Nanobody substitutions against a DUF2283 domain-containing protein

Target, a DUF2283 domain-containing protein from the Parcubacteria group: MKIQYDKQADALYIYIGKGKIKKTIKAGKNTLIDMGEKDRVLGVEFYKISRSVPKEQLQSISVELPVYA

Starting nanobody, numbered sequentially along the chain: DVQLVESGGGLVHPGGSLRLSCAASGRTFDIASMGWFRQAPGKDREFVAAISLDVGNTYYADSVQGRFTISRDNDKNSVYLQMNSLKPEDTAVYYCAATLKYIKLKDEQYYQYWGRGTQVTVSS

Predicted starting complex, target first:
Amino acid sequence: MKIQYDKQADALYIYIGKGKIKKTIKAGKNTLIDMGEKDRVLGVEFYKISRSVPKEQLQSISVELPVYA
Amino acid sequence: DVQLVESGGGLVHPGGSLRLSCAASGRTFDIASMGWFRQAPGKDREFVAAISLDVGNTYYADSVQGRFTISRDNDKNSVYLQMNSLKPEDTAVYYCAATLKYIKLKDEQYYQYWGRGTQVTVSS
């Protein structure tokens, strides 16, 4: 999973799956979802993200991963 | 649902100028960005320029930087491509495209709407 912030566009993109984009839907006010075959989620765009998250907080990401036995 | 119509193509001598226009109509209120792509005979379609409609951020392919200028008309849902210092290598069919997205504007797979294209020929 890759996360990319575009400073010029003030938008964040999360790459979730691989494949050809079949449609893009608007989910809520500042979120777009790229979908592939069978409505698989391929990526999510959050735009105008500095209005929701201070830019200082965009410099770091905390990840919580499940621990399995 | 969204229609894009290009105009302004034609034949011009090297060093000349052309201005392309693209008018968007239909369900345009969700369109966030518009751009121009071009395809020369026997080549893959390539990115030329893009603009975000609400902010006005502009993006250019390296091959046209400094020679081409993209602009917008917010009142008419139109974008323009001013092409100066034209070269024979600029000869192509130029396509207007539109997208809901604000990023990745140089990658054609993220554009949902496309025009029919307009021919630009630069001939010595």

All structures and outcomes here come from computational predictions of the interface, and none is measured.

1. The candidate changes K to R at position 101, in the binder's CDR3. By the model, it is about as likely to bind as the starting nanobody. Arginine keeps the positive charge of lysine and spreads it over a broader, flat group. Neither version is placed on the target with confidence, so there are no contacts to compare. The starting sequence remains the parent.

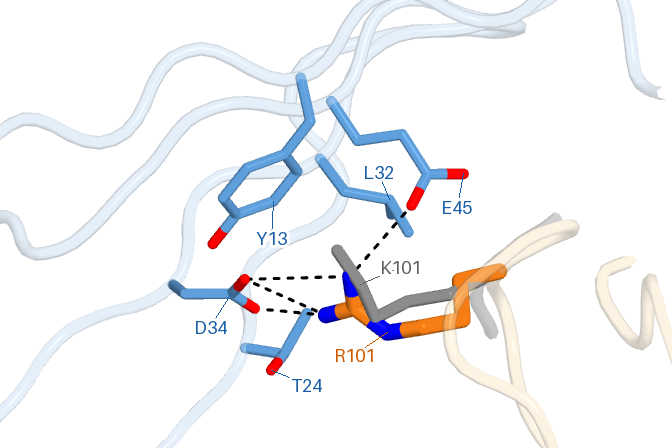
K to R at binder position 101, with the old side chain in gray, the new one in orange, and target residues Y13, T24, L32, D34 and E45 in blue. Each close-up shows one of several predicted models, with close polar atoms joined by dashes; the text counts only contacts that most of the models share.

2. In CDR2, the substitution is T to S at position 58. The modelled interaction stays about the same. Serine retains the hydroxyl and drops a methyl group, and this small change still leaves the binder without a reliable position on the target. The parent keeps T58.

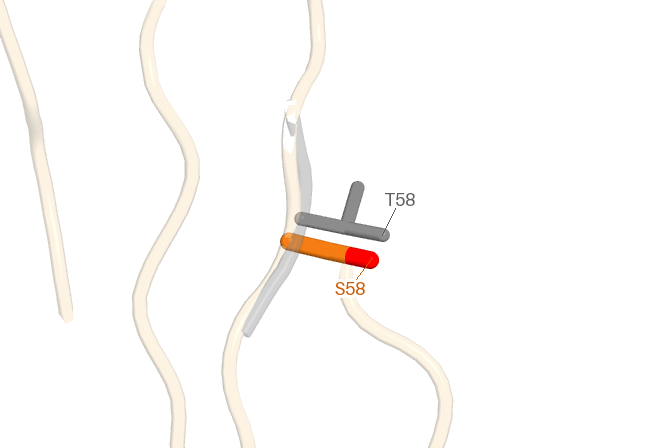
T to S at binder position 58, with no target residue near enough to be drawn.

3. This candidate changes I to L at position 31, in CDR1. Its predicted chance of binding is essentially unchanged. The two hydrophobic side chains differ only in where they branch, and the arrangement of the complex is uncertain with either one. The substitution is not carried forward.

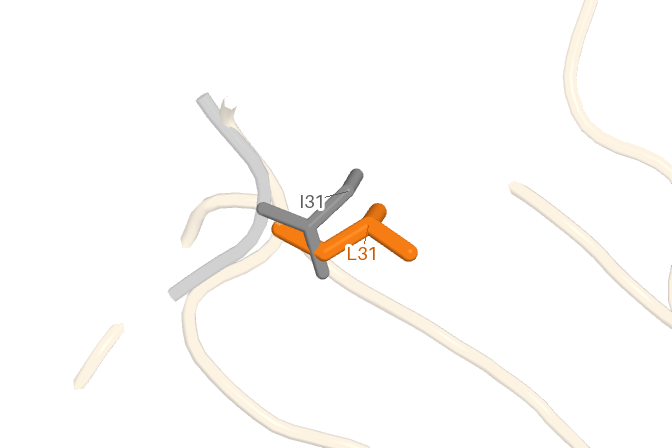
I to L at binder position 31, with no target residue close enough to appear.

4. Two CDR3 substitutions come together, Y to H at position 102 and Y to F at position 110. The modelled interaction gets stronger, and the binder now takes up a definite position on the target. Binder H102 lies against target E45 and Y47 and hydrogen-bonds to E45 through both backbone and side chain. Binder F110 rests on target Y13 and I21. Histidine offers a compact ring that can donate a hydrogen bond to a carboxylate, while phenylalanine, lacking the tyrosine hydroxyl, plausibly suits a largely nonpolar patch. Either or both could account for the gain. The candidate becomes the parent, with both substitutions.

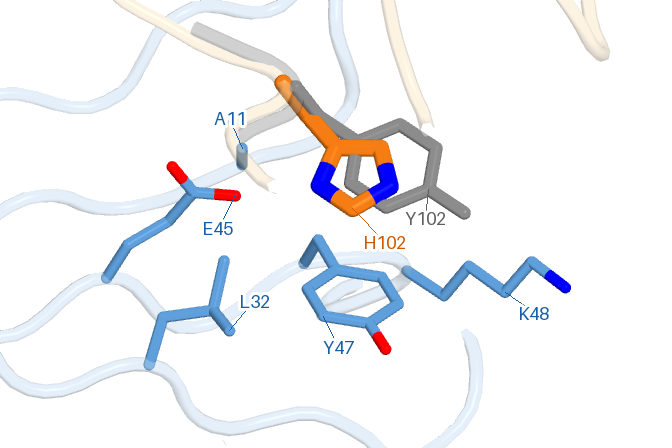
Y to H at binder position 102, with target A11, L32, E45, Y47 and K48.

5. The candidate combines Y to N at position 59, in CDR2, with H to Q at position 102. It is less likely to bind, by the model. In the parent, binder Y59 leans on target Q8 and binder H102 engages target E45 and Y47, whereas the candidate has no dependable placement. Both new amides can form hydrogen bonds, but neither supplies the packing surface of a ring, which may be what is missed. The loss cannot be divided between the two positions, and the parent stands.

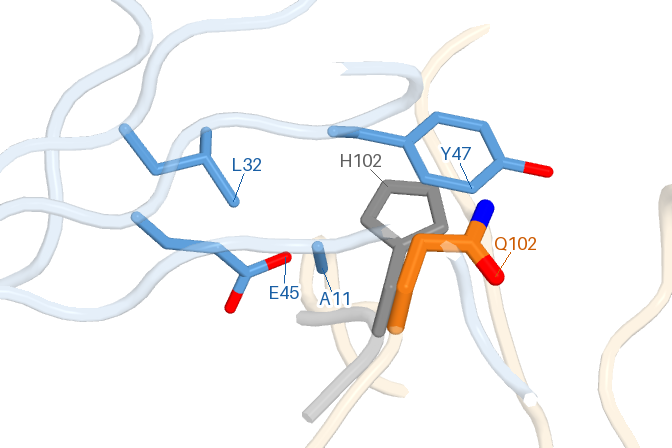
H to Q at binder position 102, with target A11, L32, E45 and Y47.

6. The substitution is F to V at position 110. The model finds binding about as likely as before. Where binder F110 covers target Y13 and I21, the smaller valine only grazes I21. Elsewhere, binder K101 gains packing against target D34, binder I103 loses its contact with target A11, and binder K104 loses a hydrogen bond to target Y15. An aromatic ring at position 110 thus appears dispensable in this background, although the shifting contacts may partly offset one another. The parent keeps F110.

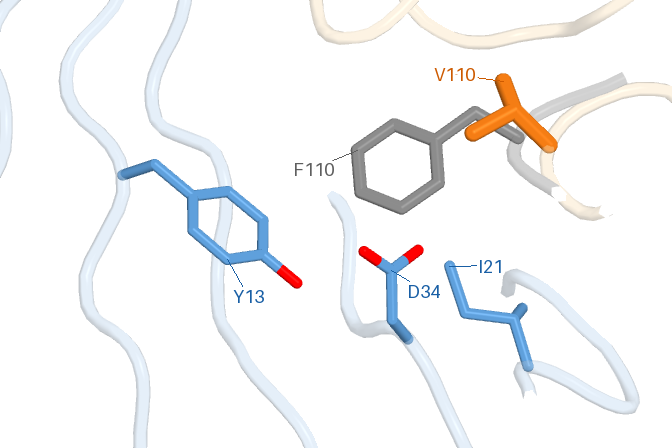
F to V at binder position 110, with target Y13, I21 and D34.

7. In CDR3, the candidate changes L to N at position 100. The modelled interaction gets weaker. Binder L100 sits against target L32, and with asparagine in its place the model no longer settles on a bound arrangement. Asparagine is close to leucine in shape but polar, so the likely cause is the loss of a hydrophobic partner for target L32. L100 stays in the parent.

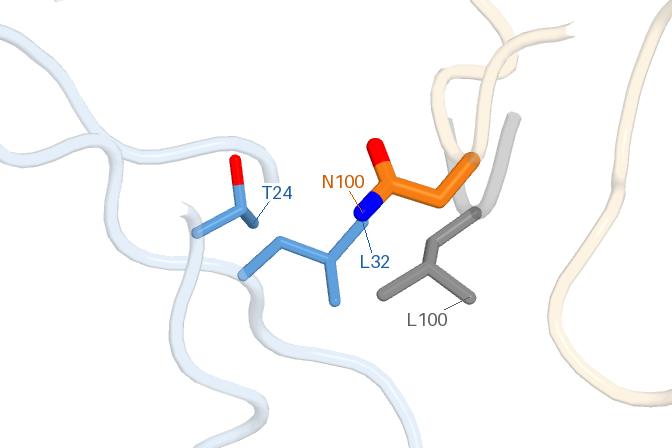
L to N at binder position 100, with target T24 and L32.

8. This candidate pairs Y to F at position 59 with F to L at position 110. By the model, binding becomes less likely. The parent sets binder Y59 against target Q8 and binder F110 against target Y13 and I21, but the candidate's placement is too uncertain to read contacts from. Since valine is tolerated at position 110, some suspicion falls on the missing hydroxyl at position 59. Leucine has a different shape from valine, however, and neither substitution is tested alone, so the cause stays open. Both are dropped.

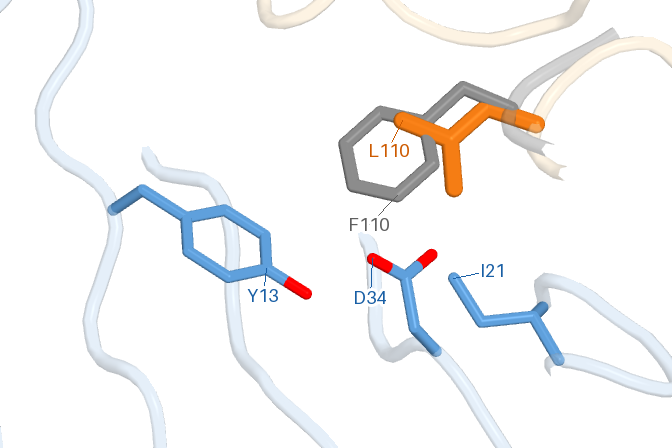
F to L at binder position 110, with target Y13, I21 and D34.

9. The substitutions are Y to D at position 59 and K to R at position 101. Together they weaken the modelled interaction. In the parent, binder K101 forms salt bridges with target D34 and E45, and binder Y59 touches target Q8. The candidate has no trustworthy docked position. Arginine preserves the charge but may fit differently between the two acids, while aspartate removes a ring and brings negative charge toward a surface that already carries several carboxylates. The neutral result for arginine in candidate 1 cannot decide between these readings, because that parent has no defined interface to lose. The parent is unchanged.

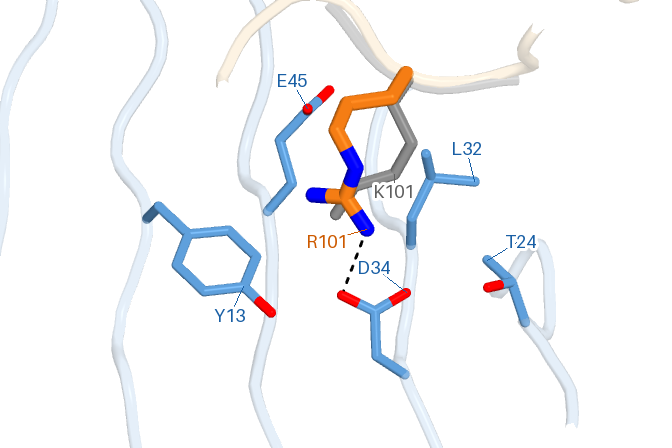
K to R at binder position 101, with target Y13, T24, L32, D34 and E45.

10. In CDR2, the candidate changes N to L at position 57. The modelled interaction holds about level. Binder N57 lies against target Q8 and hydrogen-bonds to its backbone. Leucine keeps the packing but cannot make that bond, and binder Y59 also loses its contact with Q8. This suggests that the contacts at this target loop contribute little, or that leucine's nonpolar surface makes up for them. It also cautions against blaming the earlier losses simply on Y59 packing. N57 is retained.

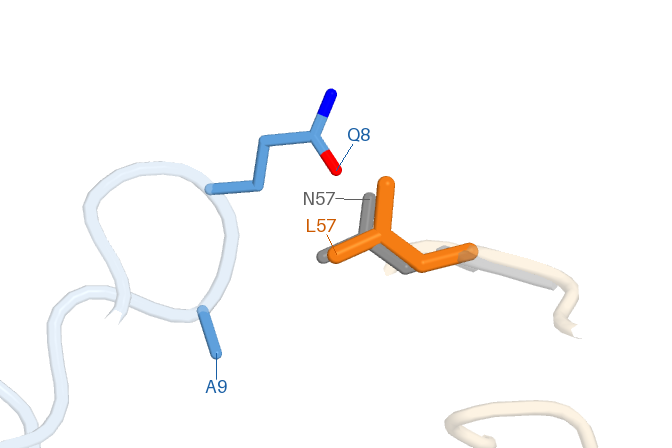
N to L at binder position 57, with target Q8 and A9.

11. The substitution is H to A at position 102. This candidate is less likely to bind, by the model. Alanine removes the ring that lies against target E45 and Y47, along with the side-chain hydrogen bond to E45, and the complex is no longer predicted with confidence. The backbone could in principle still form its hydrogen bond, so the histidine side chain itself appears to help hold CDR3 in place. The parent keeps H102.

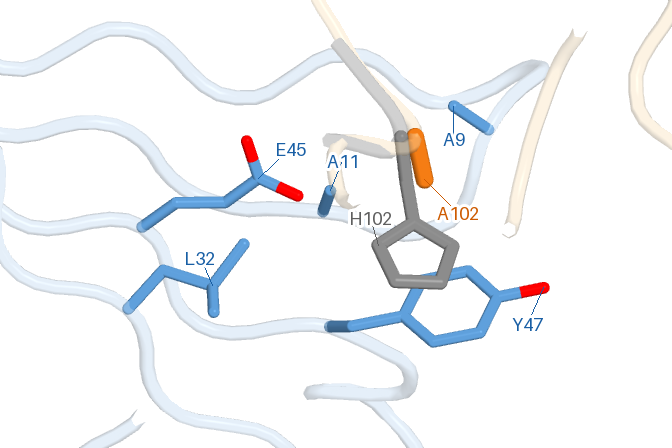
H to A at binder position 102, with target A9, A11, L32, E45 and Y47.

12. The candidate changes K to H at position 101. The modelled interaction gets much stronger. Lysine's salt bridges with target D34 and E45 give way to hydrogen bonds from histidine to the same residues, and the ring packs against target L32 as well as E45. New hydrogen bonds also join binder D54 to target Y47, the backbone at binder I103 to target E45, and binder K104 to target Q4, although K104 stops packing against target Y15. A reasonable inference is that this site, where two acids sit beside a leucine, favors a compact polar ring over a long, flexible cation, and that the fit helps neighboring residues settle. The candidate becomes the parent.

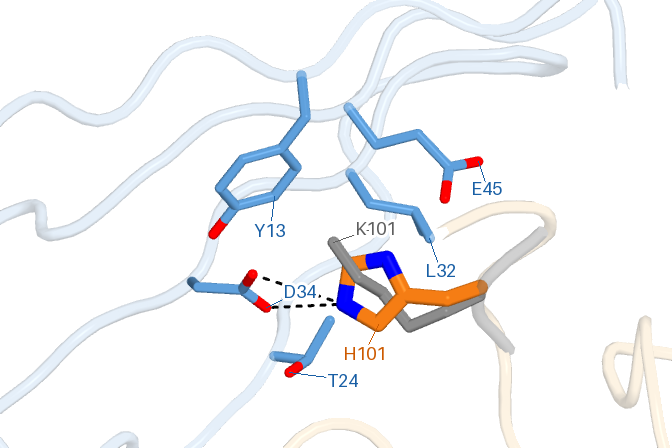
K to H at binder position 101, with target Y13, T24, L32, D34 and E45.

13. Near the end of CDR3, the substitution is Q to M at position 112. Binding is predicted to be about as likely as for the parent. The hydrogen bond from binder Q112 to target T24 is replaced by methionine packing against the same residue. Threonine has both a hydroxyl and a methyl group, which may explain why it accepts a polar or a nonpolar neighbor of similar length. Q112 stays.

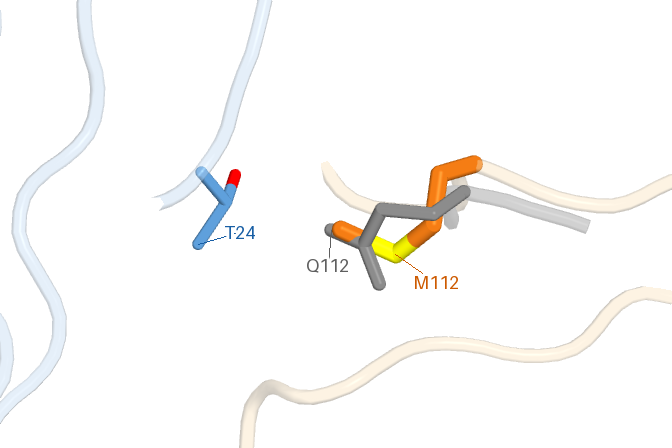
Q to M at binder position 112, with target T24.

14. This candidate combines Y to K at position 59 with L to G at position 100. The model makes it less likely to bind. Binder K59 trades the tyrosine's contact with target Q8 for a salt bridge to target D6. Binder L100 packs against target T24 and L32 in the parent, whereas glycine hardly reaches L32, and the salt bridge from binder D30 to target K26 also disappears. Lost hydrophobic packing would agree with candidate 7, and glycine may also loosen the loop, but the lysine's own effect cannot be separated out. Neither substitution is kept.

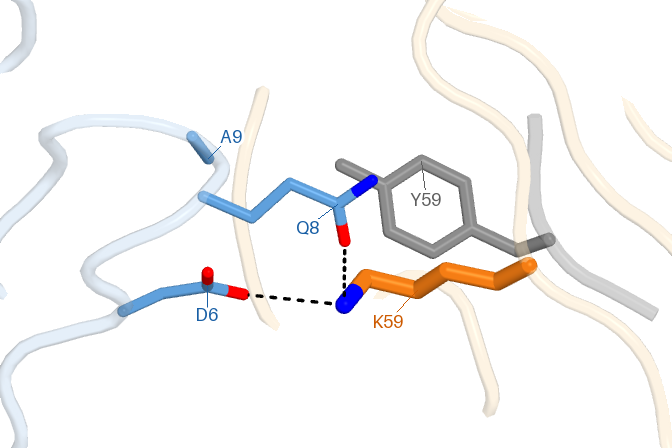
Y to K at binder position 59, with target D6, Q8 and A9.

15. In CDR3, the candidate changes I to T at position 103. It is more likely to bind, by the model. Binder I103 contacts target D6, A11, L12, Y13 and E45. Threonine gives up L12, keeps the other contacts and the backbone hydrogen bond to E45, and adds a hydrogen bond to D6. Next to it, binder K104 gains packing against target Y13 and Y15. Threonine branches at the same carbon as isoleucine, so it probably preserves the local backbone shape while giving the target's D6 carboxylate a hydroxyl partner in place of hydrocarbon. The candidate becomes the parent.

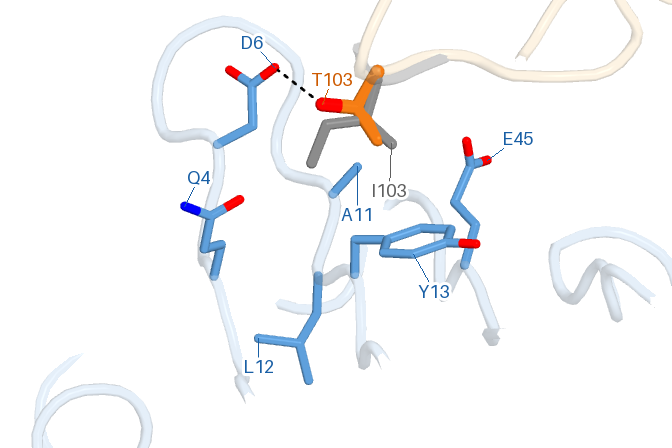
I to T at binder position 103, with target Q4, D6, A11, L12, Y13 and E45.

16. The substitution is Q to F at position 109, also in CDR3. It leaves the modelled interaction much as it is. Binder Q109 touches target I21 and hydrogen-bonds to its backbone, while phenylalanine lies against target K20 instead. The ring's contact with the lysine may roughly repay what is lost at this target loop. The parent keeps Q109.

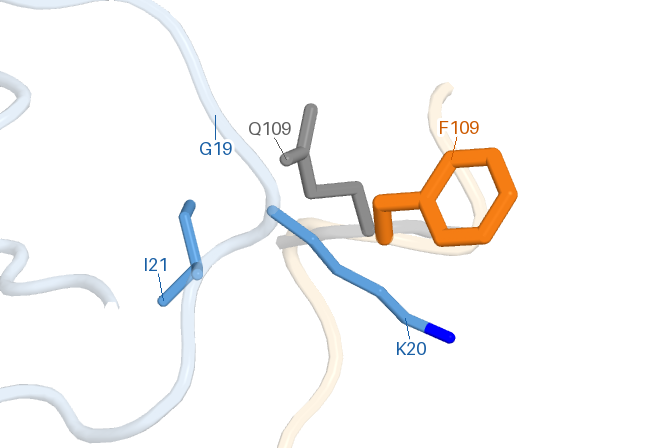
Q to F at binder position 109, with target G19, K20 and I21.

The best design overall is candidate 15, which carries K to H at position 101, Y to H at position 102, I to T at position 103 and Y to F at position 110. By the model, it is far more likely to bind than the starting nanobody, although its interface is predicted with only moderate confidence.

Final sequence: DVQLVESGGGLVHPGGSLRLSCAASGRTFDIASMGWFRQAPGKDREFVAAISLDVGNTYYADSVQGRFTISRDNDKNSVYLQMNSLKPEDTAVYYCAATLHHTKLKDEQFYQYWGRGTQVTVSS

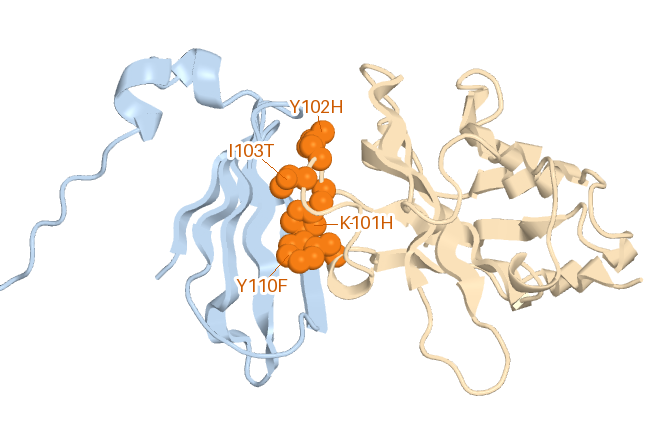
The whole final complex, with the target in pale blue, the binder in pale orange and the side chains that differ from the start as orange spheres.

The predictions favor a binder that lays CDR3 positions 100 to 103 against the target's strands, meeting the acidic D6, D34 and E45 with compact hydrogen-bonding side chains that also cover the nonpolar surface nearby. Position 100 is best served by a hydrophobic residue, here leucine, against target L32. Histidine at 101 reaches target D34 and E45 while touching L32, and gives the largest predicted gain. Histidine at 102 engages target E45 and Y47, and threonine at 103 offers a hydroxyl to target D6. Backbone hydrogen bonds from positions 102 and 103 add to the contacts centered on target E45.

Around this core, binder K104 meets target Q4, Y13 and Y15, binder D30 pairs with target K26, and binder D54 bonds to target Y47, though none of these is tested by substitution. Binder position 110 accepts phenylalanine or valine beside target I21, and positions 57, 109 and 112 can each exchange a hydrogen bond for nonpolar contact with little predicted effect. The predictions argue against a small polar residue or glycine at 100, against removing the histidine ring at 102, and against choosing a long cation at 101 merely because the site is acidic. Tyrosine is the cautious choice at 59, since every candidate that replaces it fares worse in the model, though always alongside a second substitution.